Nanobody design against a Chitinophaga DUF4468 domain-containing protein

A phenylalanine on a β-strand is the landmark of this site on the target, a DUF4468 domain-containing protein from Chitinophaga. The surrounding strands mix aromatic and polar side chains, and an acidic helix lies alongside.

Target sequence: MGCGNPSASNGLKQETANRDTLLSDTFKKKEVIANNISSEVDTAYSNTILSYKDSIDNQRKTLRKVNKSLEGSSEGGEAILYLSGKDTLQMNITFYGETGKSVYVLYLRNGHPVFYIGTTTFYSEPINISKDVKTDSTTVDKIILRNNAIVSWLQNGGKVKDKYEEKDQEIRDLYSEIQTLIK

Starting nanobody (VHH): QVQLVESGGGVVQPGRSLRLSCAASGSSLYIFLMGWYRQAPGKQRELVASILTINDNTNYADSVKGRFTISRDNSKNTMYLQMNSLKPEDTAVYYCYARVGSKPYRLFIDAEEYWGQGTQVTVSS

The two are predicted to dock like this:
């Protein structure tokens, strides 16, 4: 009796892959359906956050604006807060340096970051008296967060797939430091 | 504190190659720039090559372009300088250099500079 062939099911799947175009479409459809279930939740949330960001951007000229110096150092930094009533809706944070500049924009909902834009610019030469700055490179991170965890991360338009826990901790640390400094 | 440890220097004949290494160690390491400087007797210290850690963008002195290559190990705070087609004028003490921030988002506002002790490279017959 041929009872000892437990591996035959693997061969059947290989045989069904012989129709490249049709099987490719079938596999993409199954993967799309599974991705759509998880992706529909993430996409709906992401669309909500992007609409929220656009709403804040569209009303920013009418929001109350507060400028804060981010001291502990002489090189300096600044935060620009945009408020509605007692709620801060957006923080624009800039750190200046001799060899580069970093800018962080945090969109806040109920006191939590939900959208983050980080821009890091490196200069090809240190900034000096002339202020004739040449940019060597720029990296832009756009991040959507849910419950302080990264849902989506684009770096210069490319999807980032790992190191989410390190990055969301970095964002939490930044937010906490700014809240402490502006009190 | 950051420590930079160089290795790979030595005496070689013209036209030959050397590979320098620089390992960085210490606490709170957010190194965003690493590089090599060199100083020949009676001359000022000059940049040889540098590399940005965020994107691996490199910069080279004109005198070494096409002959020297800087690189780094993505998993370690270690960088390398591959020096090919060495000439007598490459003779110098080579110093590892790093700029280090205290936090990933404060790279520029409180960065510190660190230097290695140097390694001798001598190119002679």
């Amino acid at each position: 009796m041929g009872c000892g062939n437990p591996s035959a099911s693997n061969g059947l799947k290989q045989e069904t892959a012989n129709r490249d175009t049709l099987l490719s479409d079938t596999f993409k459809k199954k993967e799309v359906i599974a991705n759509n279930i998880s992706s529909e939740v993430d996409t709906a949330y992401s669309n909500t956050i992007l609409s929220y960001k656009d709403s804040i951007d569209n009303q920013r000229k009418t929001l109350r604006k507060v400028n804060k110096s981010l001291e502990g150092s002489s090189e300096g930094g600044e935060a620009i807060l945009y408020l509605s009533g007692k709620d801060t809706l957006q923080m624009n944070i800039t750190f200046y340096g001799e060899t580069g500049k970093s800018v962080y924009v945090l969109y806040l909902r109920n006191g939590h970051p939900v959208f983050y834009i980080g821009t890091t610019t490196f200069y090809s030469e240190p900034i000096n008296i002339s202020k004739d700055v040449k940019t060597d490179s720029t990296t832009v991170d756009k991040i959507i967060l849910r419950n302080n965890a990264i849902v989506s991360w684009l770096q210069n338009g490319g999807k980032v797939k790992d190191k989410y826990e390190e990055k969301d901790q970095e964002i939490r640390d930044l937010y906490s430091e700014i809240q402490t400094l502006i009190k | 504190q950051v420590q930079l440890v160089e290795s790979g220097g030595g005496v070689v004949q013209p036209g030959r190659s050397l590979r320098l290494s620089c390992a960085a160690s210490g606490s709170s390491l957010y190194i965003f720039l690493m590089g090599w400087y060199r100083q020949a007797p009676g001359k000022q210290r000059e940049l040889v090559a540098s590399i940005l850690t965020i994107n691996d963008n490199t910069n080279y002195a004109d005198s070494v372009k096409g002959r020297f290559t800087i690189s780094r190990d993505n998993s370690k705070n270690t960088m390398y300088l591959q020096m090919n087609s060495l000439k007598p004028e490459d003779t110098a003490v080579y110093y590892c250099y790093a700029r280090v921030g205290s936090k990933p988002y404060r790279l520029f506002i409180d960065a510190e500079e660190y230097w290695g002790q140097g390694t001798q490279v001598t190119v002679s017959s």

All structures and binding effects here are computed predictions, and none is an experimental finding. Residues are numbered sequentially along each chain, without an antibody scheme. Every mutation is in the binder, and each mutant is compared with the parent, the best design up to that point.

1. Y105F/R106Y/F108L alters three CDR3 residues whose contacts are unknown, because the starting nanobody cannot be placed reliably on the target. Predicted binding deteriorates versus the parent. The mutant, which gives up a positive charge and rearranges the loop's aromatic rings, has no dependable pose either and is dropped.

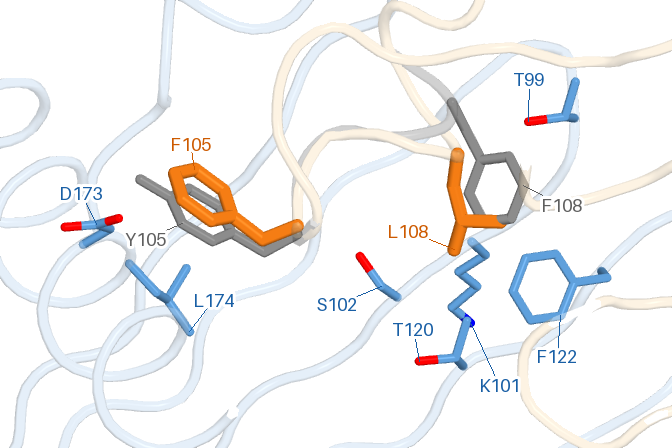
F108L and Y105F near target S102, F122 and D173, with old side chains in gray, new ones in orange and target residues in blue. Each close-up shows one of several predicted models, with close polar atoms joined by dashes; only those that persist from model to model count as bonds in the text.

2. The next mutant replaces a CDR3 proline, tyrosine and leucine, none with a known partner. With P104A/Y105H/L107F, modelled binding weakens. Removing proline may loosen the loop, but the placement remains uncertain and the three effects cannot be separated.

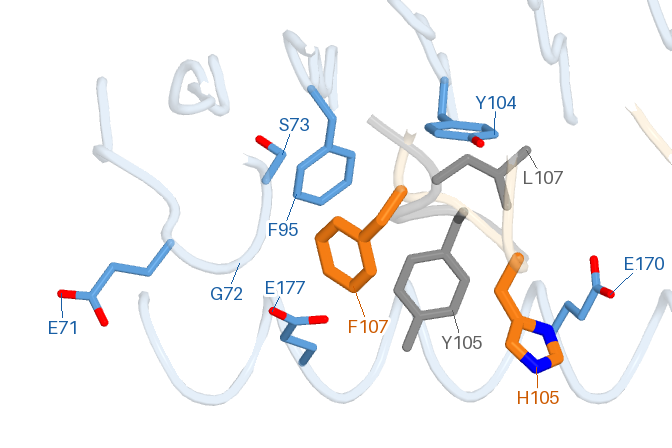
Y105H and L107F with target S73, F95, Y104 and E177.

3. F32Y adds a hydroxyl to a CDR1 ring whose contacts are unresolved. Once it is introduced, the nanobody is predicted to bind neither more tightly nor more weakly. No trustworthy interface appears, and the parent keeps F32.

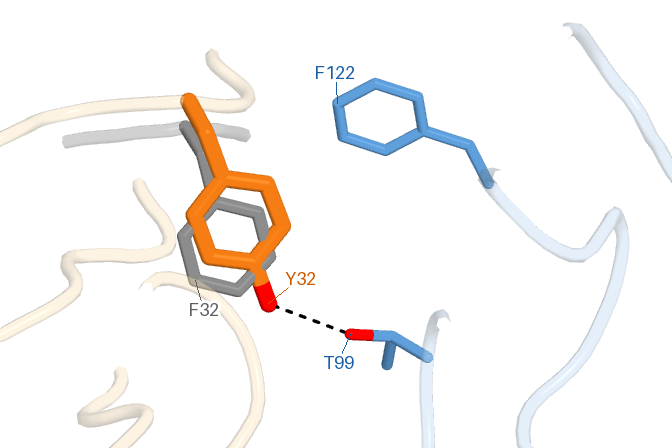
F32Y beside target T99 and F122.

4. Y105R exchanges a CDR3 aromatic ring, still without assigned contacts, for a flexible, positively charged side chain. Computed binding falls below the parent's. No contacts explain the loss, but this single mutation suggests that tyrosine suits the position better than arginine.

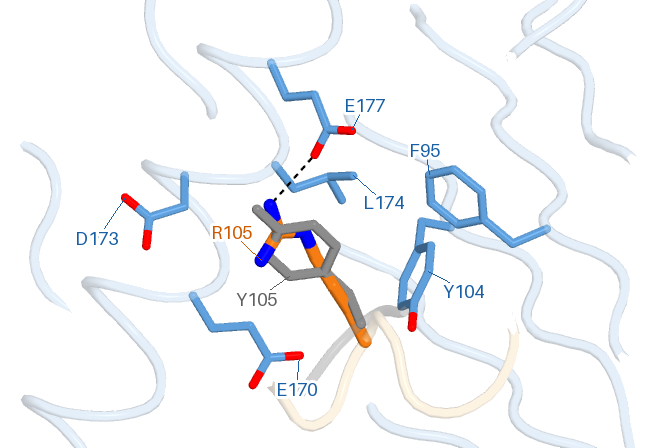
Y105R among target F95, Y104, D173 and E177.

5. R99T/Y105R/F108N moves a positive charge along CDR3 and removes two rings, all at positions with undefined partners. With these mutations, binding is expected to weaken. The pose stays unsettled, so lost aromatic surface is only a possible cause.

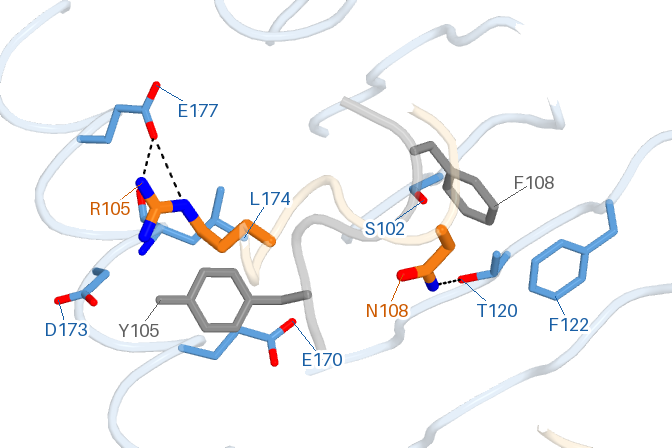
F108N and Y105R near target T120, F122 and D173, with the old binder laid onto the new pose.

6. N55S/Y105I/R106H shortens a CDR2 asparagine and replaces two CDR3 neighbors, none reliably located against the target. Once these changes are made, the nanobody becomes a weaker binder in the prediction. There is no credible interface from which to read a reason.

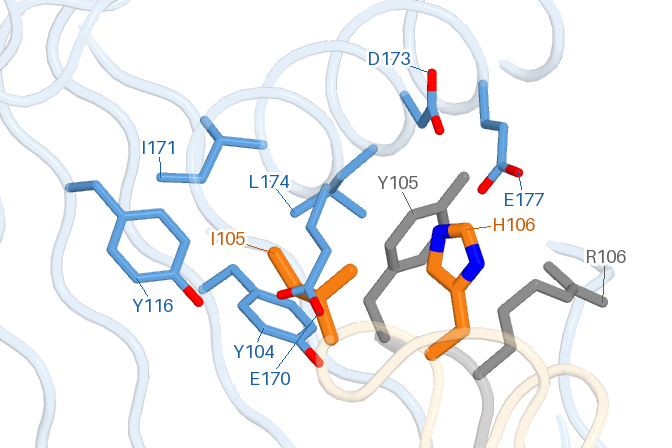
Y105I and R106H with target Y104, E170, L174 and E177.

7. N55Y/N57R/Y105L enlarges two CDR2 asparagines and makes the CDR3 tyrosine aliphatic; the old contacts are again unknown. Predicted binding declines relative to the parent. The mutant also lacks a firm placement, and either loop could be responsible.

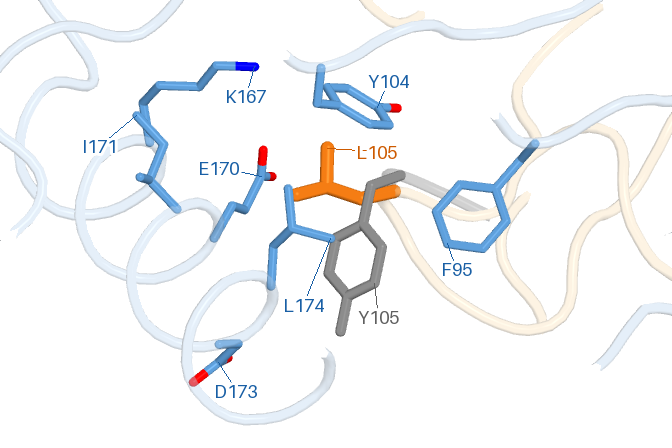
Y105L near target F95, Y104, I171 and L174.

8. L52Q/P104Y/Y105K makes a CDR2 leucine polar and rewrites the proline and tyrosine pair in CDR3, none of which has established contacts. With this combination, computed binding weakens. The structure remains too uncertain to say why.

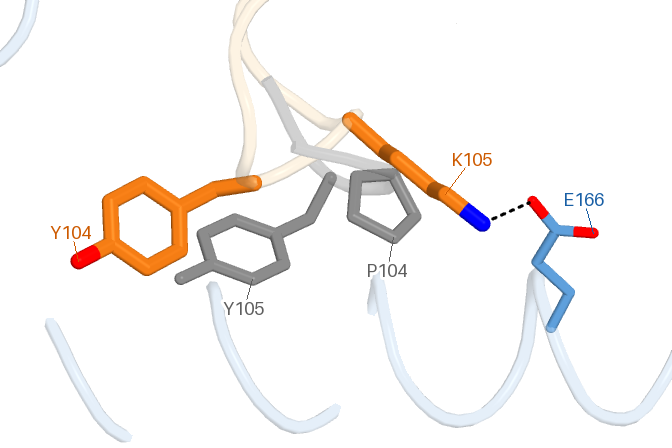
Y105K and P104Y with target E166, the old binder laid onto the new pose.

9. N57G/R99P/F108Y puts glycine in CDR2, and proline and an extra hydroxyl in CDR3, at positions without known partners. Once it is introduced, the nanobody is expected to be a weaker binder. Glycine and proline may disturb the loop shapes, though no reliable pose supports that inference. The starting sequence remains the parent.

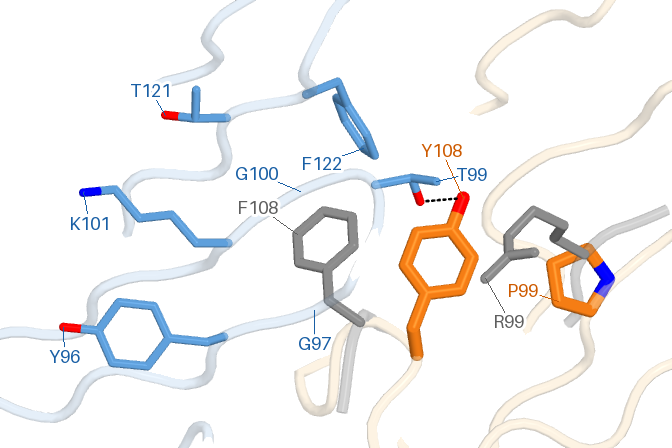
F108Y and R99P beside target G97, T99, K101 and F122.

10. I109E replaces a branched, hydrophobic CDR3 residue of unknown contacts with an acidic one. Predicted binding improves over the parent, and the nanobody now takes a definite position on the target. E109 only grazes target G72 and S73, which hardly explains the gain; removing isoleucine may matter more than adding glutamate. This mutant becomes the parent.

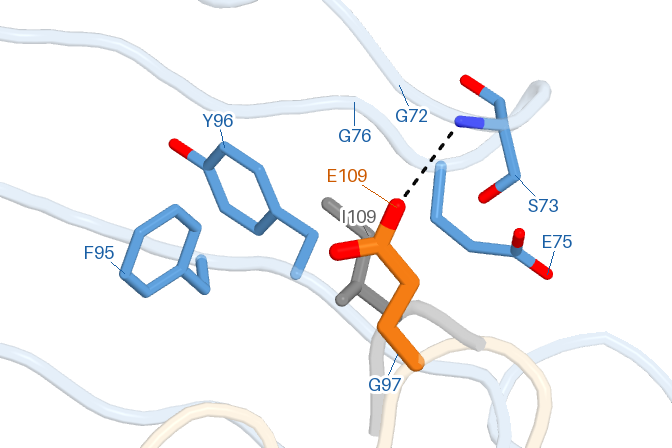
I109E with target G72, S73 and F95.

11. L52Y/N57H/L107M changes two loops. In the parent's CDR2, L52 rests against target F122 and N57 hydrogen-bonds to target S137, while L107 in CDR3 has no lasting contact. With the three mutations, modelled binding improves. Y52 keeps the contact with target F122, extends over target D136 and S137, and hydrogen-bonds to the aspartate. H57 lies against target S137 and also bonds to D136, as does the binder's unchanged N59. M107 settles onto target T120 and F122, although binder Y105 loses its contact with target E170 and binder F108 its contact with target G97. The polar network around the aspartate and the flexible methionine's packing plausibly outweigh those losses. All three mutations are carried forward.

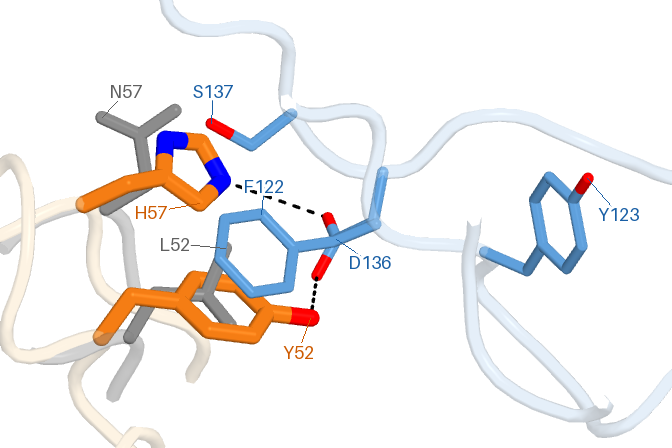
L52Y and N57H with target F122, Y123, D136 and S137.

12. L33E/G101A/E109V alters two residues without persistent target contacts, L33 in CDR1 and G101 in CDR3, along with E109, which now leans on target S73. Once the set is introduced, the nanobody is predicted to become a far tighter binder. V109 meets the ring of target F95, while E33 and A101 still have no steady partner. Binder Y105 also gains F95 but gives up a backbone hydrogen bond to target Y104. Binder I54 shifts from target F122 to T120, and the salt bridge of binder K103 moves from target E177 to D173. A small hydrophobic cluster around target F95 is a reasonable explanation, but E33 and A101 may help by shaping the loops, so valine cannot take sole credit. This mutant is the new parent.

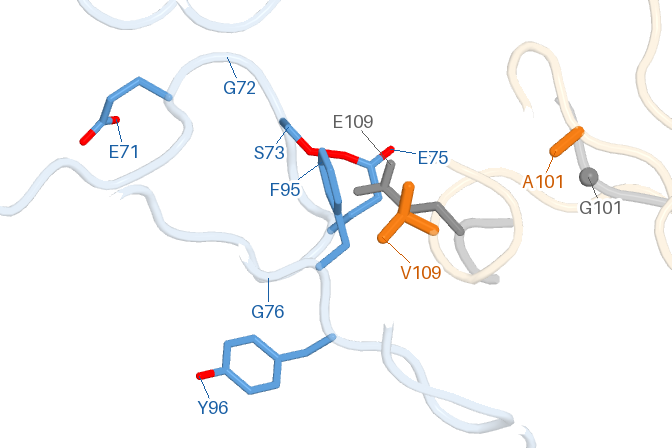
E109V and G101A with target S73, E75, F95 and Y96.

13. K103R keeps the charge of the CDR3 lysine that forms a salt bridge with target D173. With this mutation, predicted binding holds steady. The arginine only brushes D173, which suggests that this particular bridge is dispensable, at least while a positive charge stays near the acidic helix. The parent retains K103.

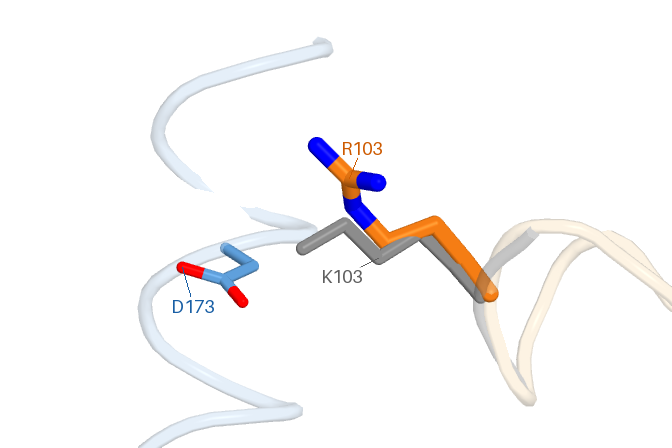
K103R beside target D173.

14. Y52I removes the CDR2 tyrosine that covers target F122, D136 and S137 and hydrogen-bonds to D136. Computed binding deteriorates versus the parent. I52 reaches only target F122, and binder I54 loses its contact with target T120. The position appears to benefit from a side chain that spans both the hydrophobic ring and the polar residues beside it, which neither isoleucine nor the original leucine does. Y52 stays.

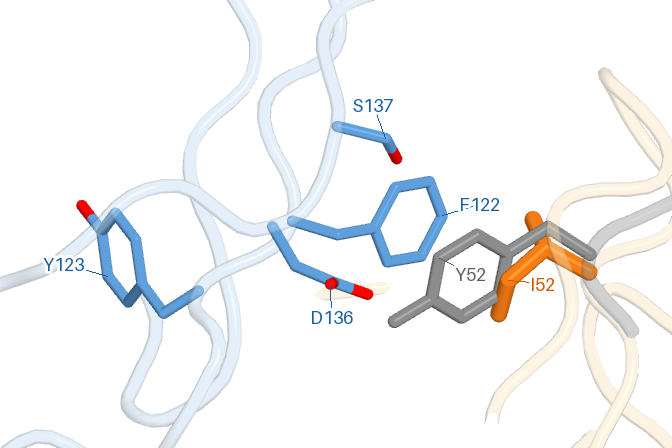
Y52I with target F122, Y123, D136 and S137.

15. Y52F/I54V/R99S trims three side chains. Y52 makes the contacts just described, I54 lies against target T120 and T139 with a backbone hydrogen bond to target Q155, and R99 in CDR3 hydrogen-bonds to target T99. Once these mutations are in place, the nanobody is a far weaker binder in the model. F52 touches only target F122, V54 keeps only the backbone bond, and S99 has no stable partner. Binder F32 also parts from target F122, binder N59 from target D136, and binder F108 from target T121. Losses across all three loops probably add up, though no single mutation can be blamed. The parent is unchanged.

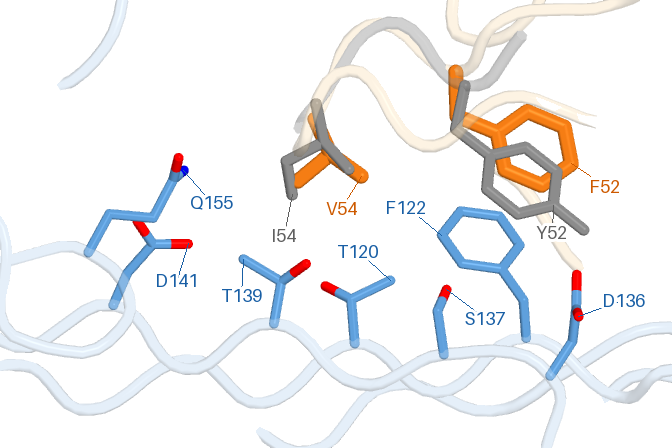
I54V and Y52F near target T120, F122, D136, T139 and Q155.

16. I54V/Y105K/V109I pairs the same CDR2 trimming with two CDR3 changes. In the parent, Y105 nestles among target F95, Y104, D173, L174 and E177, hydrogen-bonding to E177 and the backbone of D173, and binder V109 touches target F95. With these mutations, predicted binding weakens sharply, and the nanobody can no longer be placed reliably. Lysine might seem suited to an acidic helix, but it probably cannot replace the ring's packing. Isoleucine at binder position 109, shared by every earlier design with an uncertain pose, may also contribute, as may V54. None is kept.

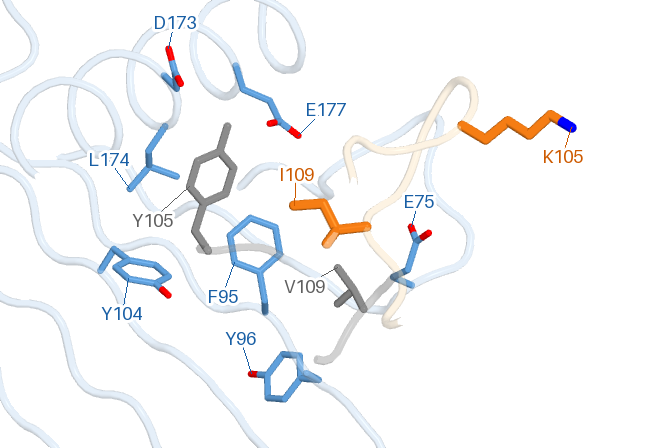
V109I and Y105K near target F95, Y104, D173 and E177, with the mutant laid onto the parent's pose.

17. R106I replaces the CDR3 arginine that forms a salt bridge with target E177. Once it is introduced, the nanobody is expected to be a far weaker binder. I106 lies instead against target G72, S73 and F95. Binder K103 switches from target D173 to E177, binder I54 regains target F122, and binder Y105 recovers its backbone bond to target Y104. Meanwhile, packing is lost between binder F32 and target F122, and between binder Y52 and target D136. The arginine seems to hold the whole interface in register, and the new contacts evidently do not compensate. R106 stays.

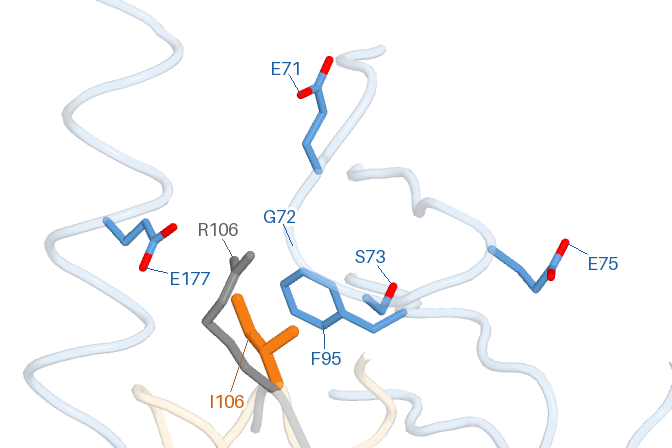
R106I with target G72, S73, F95 and E177.

The best design is mutant 12, which differs from the start by L33E/L52Y/N57H/G101A/L107M/I109V. It has a confidently modelled interface and is predicted to bind far better than the starting nanobody.

Final sequence: QVQLVESGGGVVQPGRSLRLSCAASGSSLYIFEMGWYRQAPGKQRELVASIYTINDHTNYADSVKGRFTISRDNSKNTMYLQMNSLKPEDTAVYYCYARVASKPYRMFVDAEEYWGQGTQVTVSS

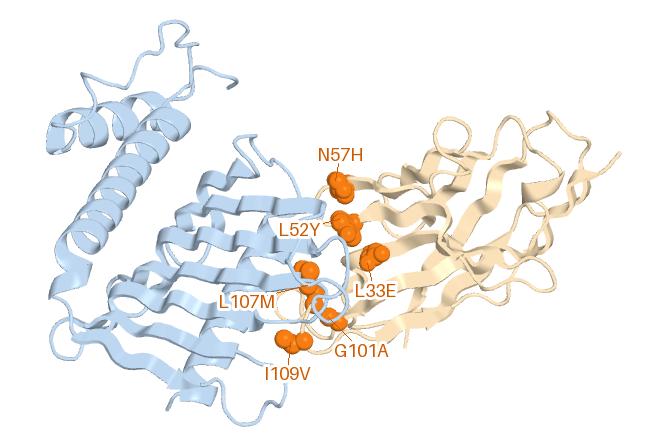
The whole final complex, with the target in pale blue, the binder in pale orange and side chains that differ from the start as orange spheres.

The predictions favor a binder that covers target F122 and F95 with nonpolar side chains and pairs with the acids nearby. Binder F32, Y52, M107 and F108 surround target F122, with F108 also stretching across target T99 to S102. In CDR2, the favored arrangement has tyrosine at 52, joined by H57 and N59 in hydrogen bonds to target D136. Binder I54 adds packing against target T120 and T139, and binder N55 bonds to target S137 and T139. Toward the helix, the models favor tyrosine at binder position 105 and a compact valine at 109 against target F95, with arginine at binder position 106 for target E177. Binder position 103 accepts lysine or arginine.

Single mutations argue against isoleucine at binder positions 52 and 106 and against arginine at 105. Every mutant that replaces Y105 is predicted to bind worse, although most carry other changes. The predictions also discourage shortening binder I54 or R99 and replacing F108, but that evidence comes only from combined mutations.